# Varying an antibody Fv against a glutathione S-transferase N-terminal domain

The target was a glutathione S-transferase N-terminal domain-containing protein. Its site lay mostly on two helical stretches, rich in acidic side chains with hydrophobic ones among them.

Target sequence: MGITLYALEGCPYCEKVHDALQEHGVDYETEWTAALHSERNEVKRVSGSRTVPVIVDEERGVTMSESANILDYVEKTLAAES

Starting antibody Fv: VH: QVQLQESGPGLVKPSETLSLTCTVSGFSVSDHALHWVRQAPGKGLEWLGVIFRSGTTTYNTPFTSRLTISVDTSKNQFSLKLSSVTAADTAVYYCARHDHLALAHWGQGTLVTVSS VL: EIVLTQSPDFQSVTPKEKVTITCRASQSVRKFLHWYQQKPDQSPKLLIKHADTLESGIPSRFSGSGSGTDFTLTINSLEAEDAATYYCQQSYDLLETFGQGTKLEIK

Structure prediction before any mutation:
Amino acid sequence: MGITLYALEGCPYCEKVHDALQEHGVDYETEWTAALHSERNEVKRVSGSRTVPVIVDEERGVTMSESANILDYVEKTLAAES
Amino acid sequence: QVQLQESGPGLVKPSETLSLTCTVSGFSVSDHALHWVRQAPGKGLEWLGVIFRSGTTTYNTPFTSRLTISVDTSKNQFSLKLSSVTAADTAVYYCARHDHLALAHWGQGTLVTVSS
Amino acid sequence: EIVLTQSPDFQSVTPKEKVTITCRASQSVRKFLHWYQQKPDQSPKLLIKHADTLESGIPSRFSGSGSGTDFTLTINSLEAEDAATYYCQQSYDLLETFGQGTKLEIK
């Protein structure tokens, strides 16, 4: 399924996204990022910024930042396919 | 079937700690984000806070210094502690759970009165 | 803090009439806006989720619309059991908030 969530442990915005993905039974992997913003090189490479959360859906070719965007994507696209 | 039930003392003295427990059935407390909401008599609903699956909490701003939400997975319960209470904390307290980012499941509520 | 302002605060209504309640958010909440019904001495009951999706088991006379900052709850043909207080609530922000409530009474 090729879905990856870039997240920071203890980040409440990330927690909302984890909750939505798990509630819908979406199969995904978590890539835990550095606590220091300046050290978040991989999330910058995939999304263009060092902010989290970021979702990457390789099967659909989607990379998306901002928890509200991701929550809409989960509810409208990922939940609808499960 | 999803059920939530609040329990705890109905009367608390000023300056003491209000302590409530929500017992749940039909789901595990470790699988969902869990919320507390209150309603003072004759007033509207006030969101207090949430505890996420990881144990991370977010509290409404006026309560950040007084509120603690915690989980006991062995009893399938989560709890609220509110310290240094005053008469302004008199309210019906509800535990609740999201479903699709909406509060779909509520306890029946328990009235807590803060009085000498 | 996202403030939700409902209108009206109170409305006395006749059965079978159409009732419209509005909720305005101080900033966009997209469609993360939900509607609840609360009868005296009862817990709130979810009616509408995500602005316009009817919750299972809720009568079809209830409907919702809106996105962003302006939202509407409609009861198309009011019944006596619809006398209650109605709340909007947003879950867009980490700090969730409710509107102040709209009380409907039957004439």

Binder residues carry H: for the heavy chain or L: for the light chain, and target residues have no prefix. Numbering is sequential along each chain. All structures and effects were computed by a predictive model, not measured.

At the start, the heavy chain mainly faced the stretch from Glu15 to His24, while the light chain reached Pro12, Tyr13, Lys16 and the helix around Ala68.

## Trial 1: H:F52W/H:D99A

H:Phe52 rested against Glu15 and Lys16, and H:Asp99 sat near the similarly charged Glu23. The variant ranked better and became the running best. Tryptophan kept the same partners and alanine grazed Glu23, though H:Arg53 lost its salt bridge to Asp19. Reduced repulsion, a broader ring or both may have helped.

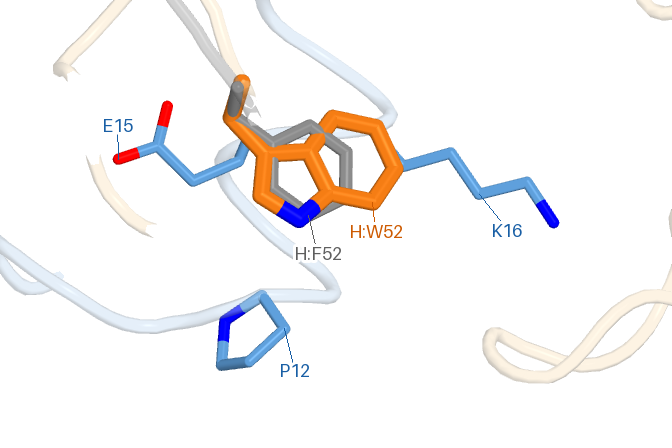
H:F52W beside Glu15 and Lys16, with the old side chain gray, the new one orange and target residues blue. Dashes in these pictures mark polar contacts in a single prediction; some don't hold up in repeat predictions, and the text doesn't count them.

## Trial 2: H:A33K/H:W52H

H:Ala33 made a backbone hydrogen bond to Asp19, while H:Trp52 covered Glu15 and Lys16. This pair ranked far worse. No reliable pose emerged, so crowding by lysine and lost ring surface remained guesses.

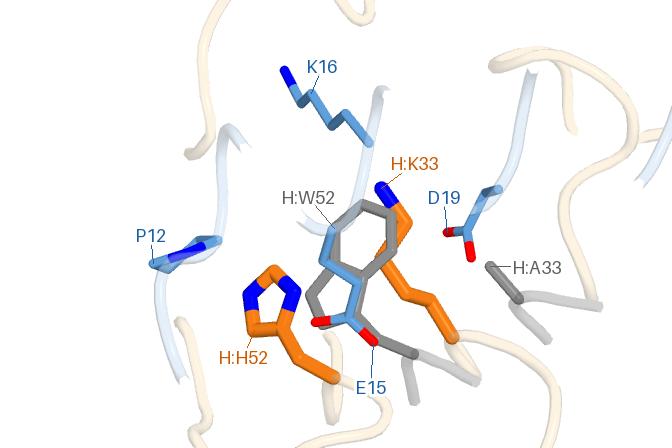
H:A33K/H:W52H with Glu15, Lys16 and Asp19.

## Trial 3: H:S54R/H:L101R

Arginines replaced H:Ser54, hydrogen-bonded to Glu15, and H:Leu101, which lay against Leu71 and Glu75. The result ranked far worse and could not be placed confidently. Even near acidic residues, arginine may have been too bulky at one or both positions.

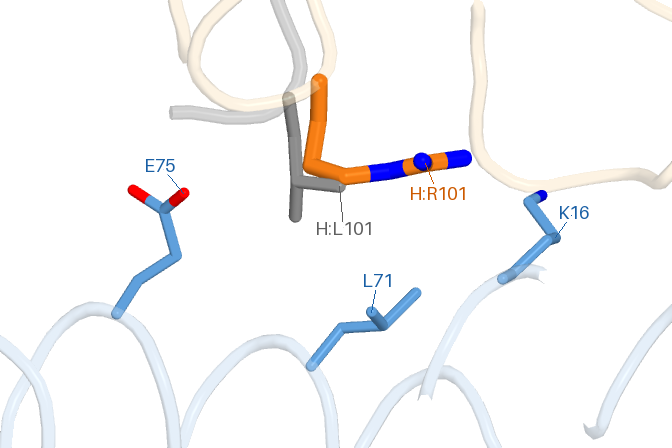
H:L101R with Lys16, Leu71 and Glu75.

## Trial 4: L:R30N/L:D93W

L:Arg30 touched Ala68 and hydrogen-bonded to Asn69, while L:Asp93 skimmed Tyr13 and Lys16. With both replaced, the design ranked far worse. Its pose was too uncertain for contacts to explain why.

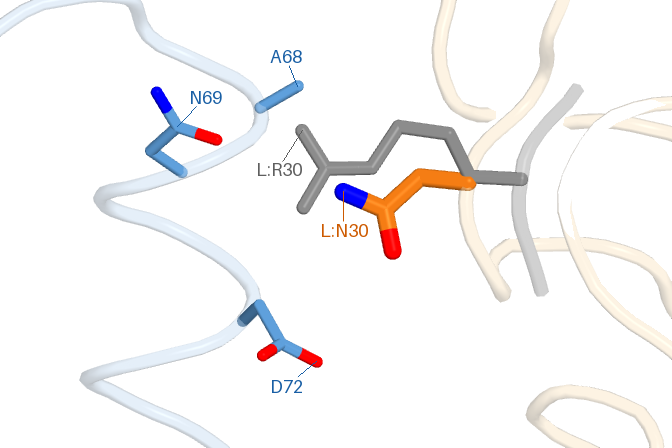
L:R30N with Ala68, Asn69 and Asp72.

## Trial 5: H:L101I/L:R30K

These conservative replacements altered H:Leu101, against Leu71 and Glu75, and L:Arg30, against Ala68 and Asn69. Together they ranked worse. Lysine bonded to Asn69 and formed a salt bridge with Asp72, but isoleucine made no stable contact. Its earlier branching perhaps cost the reach to Leu71.

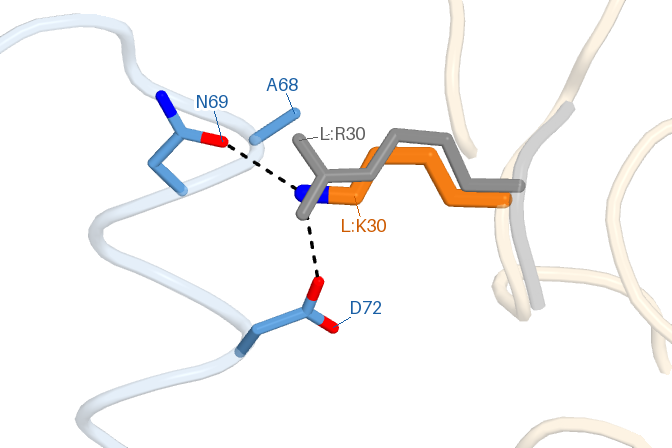
L:R30K with Ala68, Asn69 and Asp72.

## Trial 6: H:A99R/L:R30Y

H:Ala99 only brushed Glu23, whereas L:Arg30 engaged Ala68 and Asn69. The variant ranked worse than the running best. The new arginine also just brushed Glu23, and tyrosine kept Ala68 without bonding to Asn69, a plausible source of the decline.

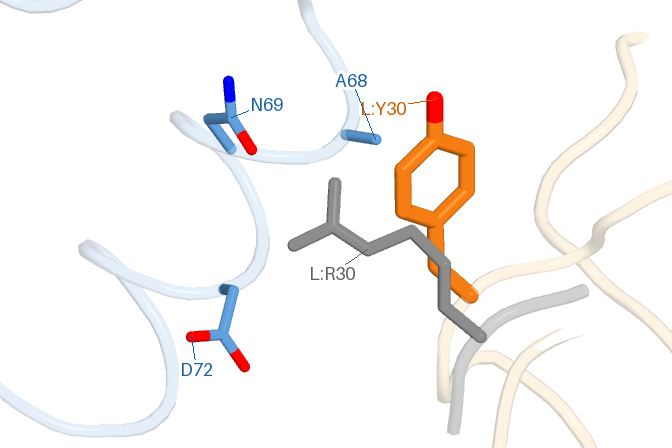
L:R30Y with Ala68, Asn69 and Asp72.

## Trial 7: L:K31S/L:L94I

L:Lys31 had no lasting target contact, and L:Leu94 sat on Pro12 and Tyr13. This pair ranked better and was carried forward. Serine likewise stayed clear and isoleucine kept both partners, so the benefit may have been indirect: H:Thr56 gained a hydrogen bond to Glu15, and L:Phe32 met Asp72.

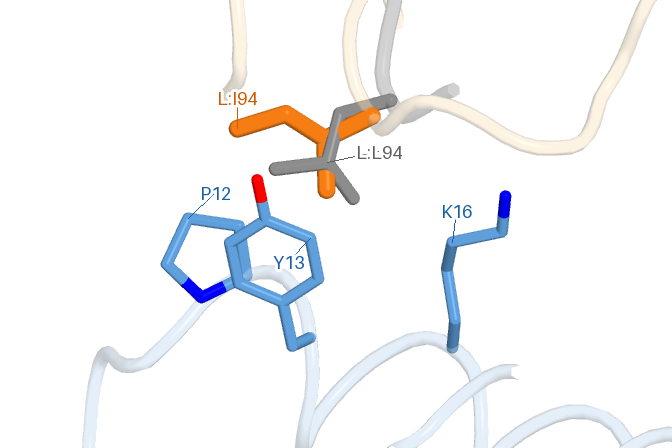
L:L94I with Pro12, Tyr13 and Lys16.

## Trial 8: H:A33D/H:L101S

H:Ala33 had its backbone bond to Asp19, and H:Leu101 leaned on Leu71 and Glu75. Their replacements ranked far worse. Aspartate put negative charge beside Asp19, while serine lost steady contact with the target. Repulsion and lost packing probably both contributed.

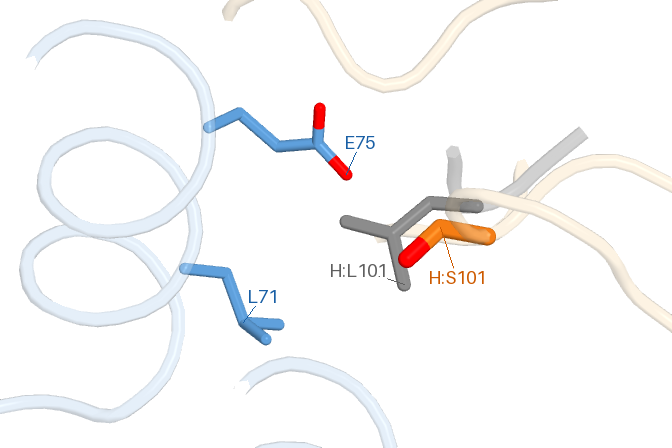
H:L101S with Leu71 and Glu75.

## Trial 9: H:A33S/L:R30F

H:Ala33 bonded to Asp19, and L:Arg30 now had a salt bridge to Asp72 alongside its Ala68 and Asn69 contacts. The design ranked worse. Serine still hydrogen-bonded to Asp19, but phenylalanine retained only Ala68, suggesting that arginine's polar contacts mattered.

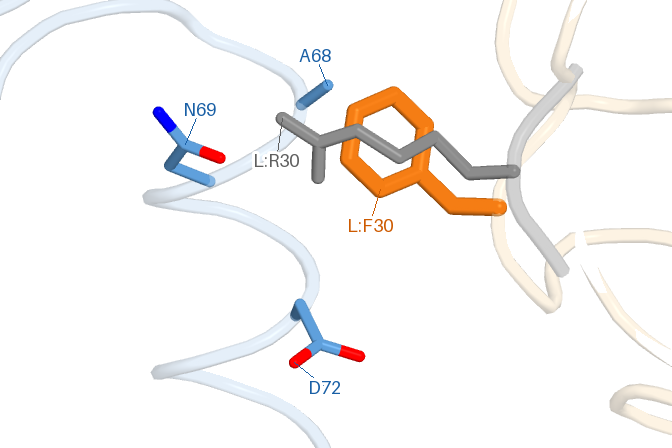
L:R30F with Ala68, Asn69 and Asp72.

## Trial 10: H:W52Y/L:I94V

H:Trp52 spanned Glu15, Lys16 and Asp19, while L:Ile94 covered Pro12 and Tyr13. The smaller pair ranked about the same, leaving the running best in place. Tyrosine gave up Asp19 and valine added Lys16. Both positions apparently tolerated a smaller residue of similar character.

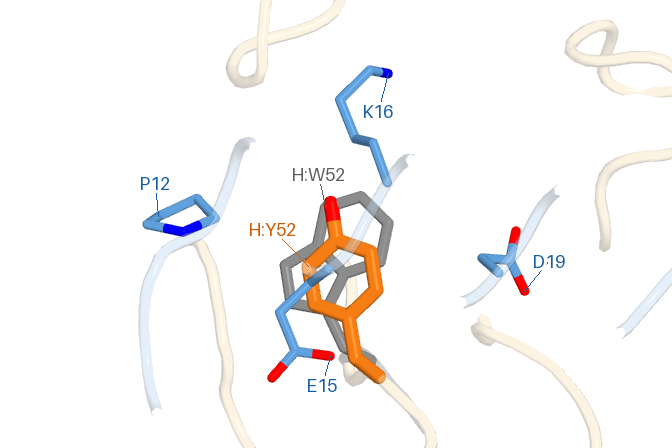
H:W52Y with Glu15, Lys16 and Asp19.

## Trial 11: H:R53K/H:S54L

H:Arg53 lay against Gln22 and hydrogen-bonded to it, and H:Ser54 bonded to Glu15. This variant ranked worse. Lysine kept the Gln22 bond and leucine touched Glu15 and Trp32, but H:Ala33 lost its bond to Asp19. Exchanging a hydroxyl for hydrocarbon beside a carboxylate may have been costly.

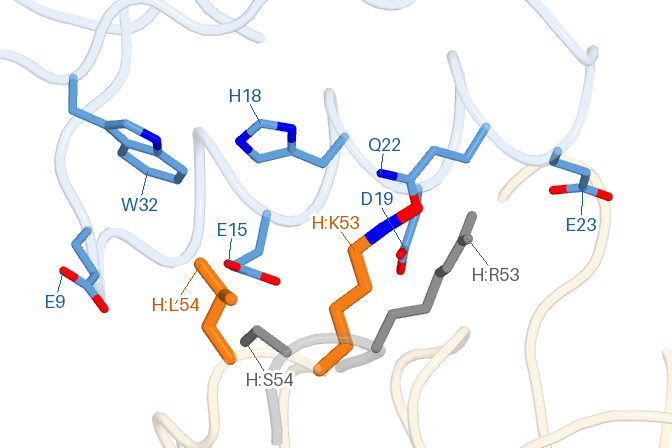
H:R53K/H:S54L with Glu15, Asp19, Gln22 and Trp32.

## Trial 12: H:W52R/L:D93F

H:Trp52 lay across Glu15, Lys16 and Asp19, and the L:Asp93 backbone bonded to Lys16. The replacements ranked far worse. Arginine retained only Glu15, phenylalanine scarcely reached Tyr13 and Lys16, and L:Tyr92 lost its backbone bond too. Disrupting the surroundings of Lys16 was a likely cause.

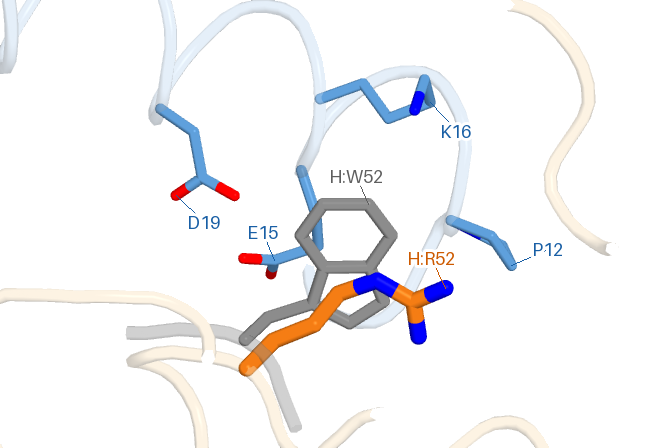
H:W52R with Glu15, Lys16 and Asp19.

## Trial 13: H:H98G/L:Y92L

H:His98 made no consistent target contact, while L:Tyr92 touched Ala68 and bonded to Lys16 through its backbone. Ranking far better, this variant became the running best. Leucine kept only Ala68, and glycine grazed Glu23. Elsewhere, Glu23 gained a hydrogen bond from H:His32, a salt bridge from H:Arg53 and packing from H:His100. Glycine may have let the heavy-chain loops settle closer, though neither replacement was tested alone.

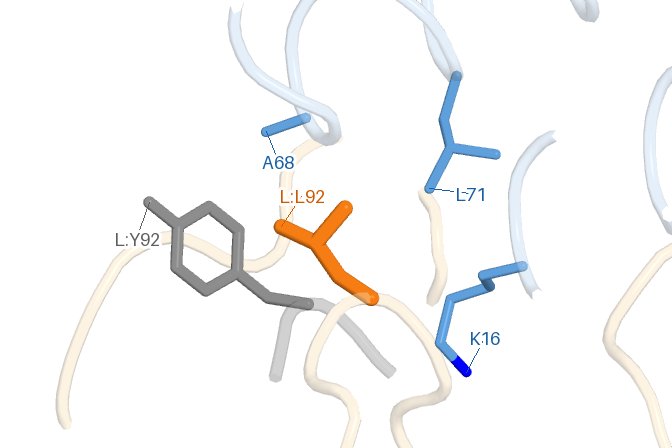
L:Y92L with Lys16, Ala68 and Leu71.

## Trial 14: H:H100N/L:I94V

H:His100 rested on Glu23 and His24, with a backbone bond to the former, and L:Ile94 met Pro12 and Tyr13. The pair ranked about level and was not kept. Valine preserved both contacts, while asparagine only skimmed its neighbors, suggesting that the histidine was dispensable.

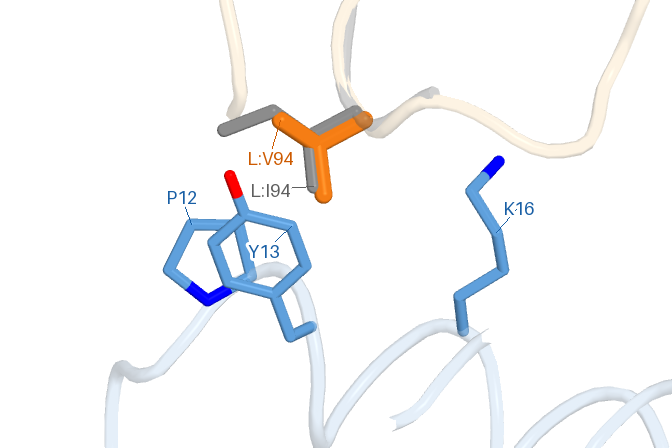
L:I94V with Pro12, Tyr13 and Lys16.

## Trial 15: H:R53L/L:L92R

H:Arg53 formed salt bridges with Asp19 and Glu23 and bonded to Gln22, while L:Leu92 sat on Ala68. Swapping the two residue types ranked far worse. Both new side chains made only glancing contacts. The lost salt bridges and lost nonpolar packing could each have been responsible.

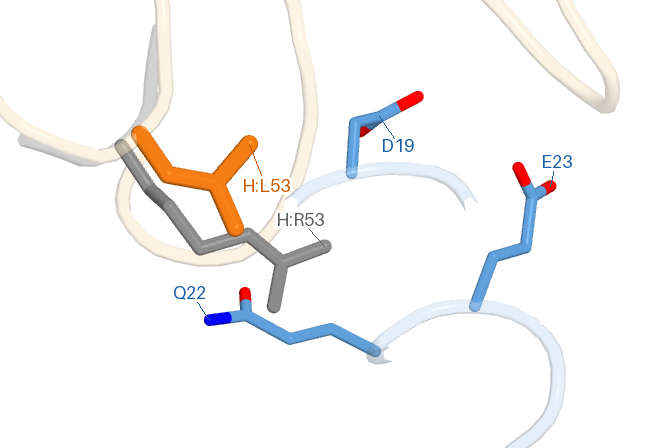
H:R53L with Asp19, Gln22 and Glu23.

## Trial 16: L:R30W/L:F32I

L:Arg30 engaged Ala68, Asn69 and Asp72, and L:Phe32 covered Leu71, Asp72 and Glu75. The result ranked worse. Tryptophan touched arginine's partners without its hydrogen bond or salt bridge, and isoleucine reached only Leu71. Either loss could have loosened the modelled fit on this helix.

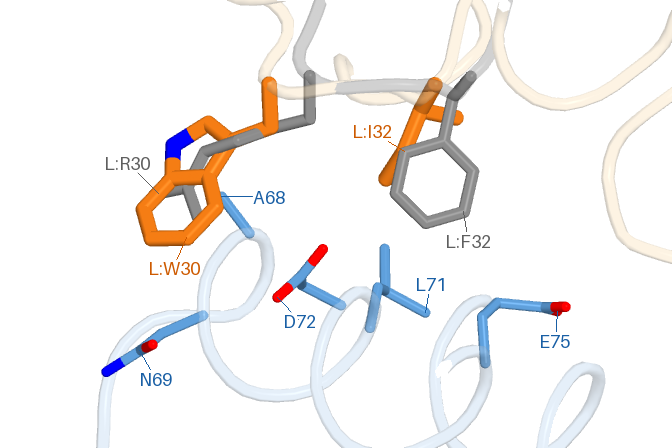
L:R30W/L:F32I with Ala68, Asn69, Leu71, Asp72 and Glu75.

## Trial 17: L:L92Y/L:I94L

The starting residues returned in place of L:Leu92, on Ala68, and L:Ile94, on Pro12 and Tyr13. This combination ranked far worse. Those contacts survived and tyrosine regained its backbone bond to Lys16, but L:Glu96 lost a salt bridge to Lys16 and L:Phe32 left Glu75. One or both positions seemed to influence how the light chain sat.

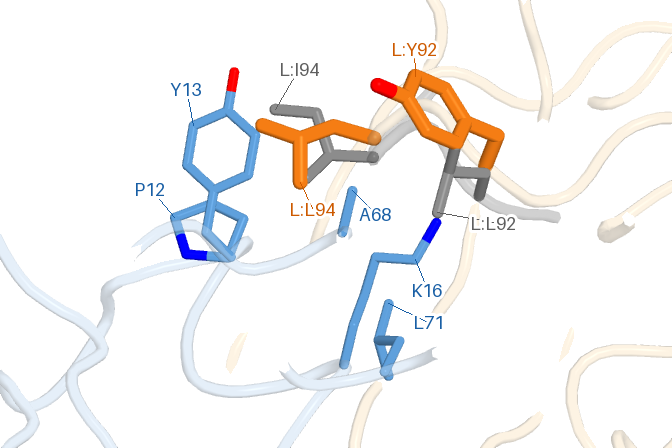
L:L92Y/L:I94L with Pro12, Tyr13, Lys16 and Ala68.

## Trial 18: H:T58S/L:F32L

H:Thr58 lightly touched Pro12, and L:Phe32 stretched over Leu71, Asp72 and Glu75. The variant ranked worse. Serine still brushed Pro12, but leucine kept only Leu71, pointing to the missing ring as the likelier cause.

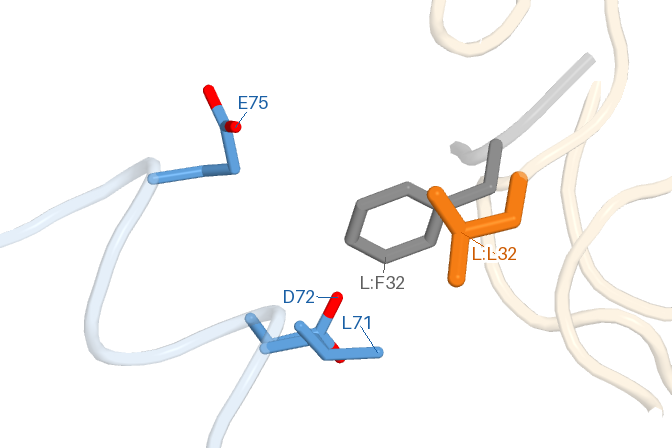
L:F32L with Leu71, Asp72 and Glu75.

## The final design: H:F52W/H:H98G/H:D99A/L:K31S/L:Y92L/L:L94I

The overall best came from trial 13 and included the replacements from trials 1 and 7. It ranked far better than the start, with a confidently predicted interface.

Final sequence: VH: QVQLQESGPGLVKPSETLSLTCTVSGFSVSDHALHWVRQAPGKGLEWLGVIWRSGTTTYNTPFTSRLTISVDTSKNQFSLKLSSVTAADTAVYYCARGAHLALAHWGQGTLVTVSS VL: EIVLTQSPDFQSVTPKEKVTITCRASQSVRSFLHWYQQKPDQSPKLLIKHADTLESGIPSRFSGSGSGTDFTLTINSLEAEDAATYYCQQSLDILETFGQGTKLEIK

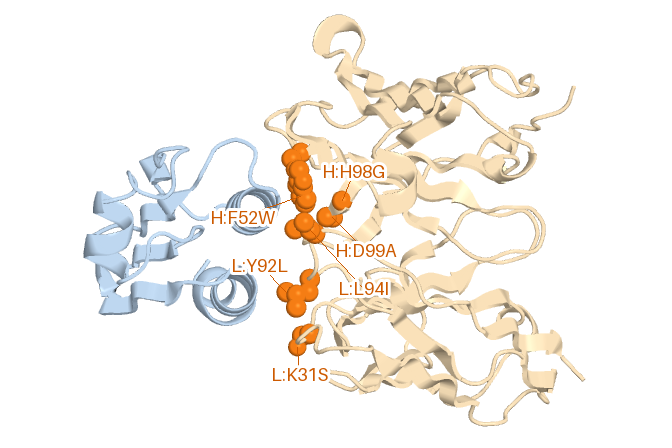
The final complex, with the target pale blue, the binder pale orange and side chains that differ from the start as orange spheres.

## What this target wants from a binder

Along Glu15 to Glu23, the predictions favored a large aromatic at H:52, either tryptophan or tyrosine, next to well-placed polar groups: arginine at H:53 for Asp19, Gln22 and Glu23, and serine at H:54 for Glu15. The best design had small, uncharged residues at H:33, H:98 and H:99.

On the other helix, they favored arginine at L:30 for Asn69 and Asp72, phenylalanine at L:32, and leucines at H:101 and L:92 against Leu71 and Ala68, respectively. Isoleucine or valine at L:94 suited Pro12 and Tyr13, while the light-chain backbone and L:Glu96 held Lys16.

Because replacements came in pairs, these individual preferences remained inferences. The predictions argued against acidic side chains beside Asp19 or Glu23, aromatics at L:30, and trading hydrophobic packing for arginine simply because the site was acidic.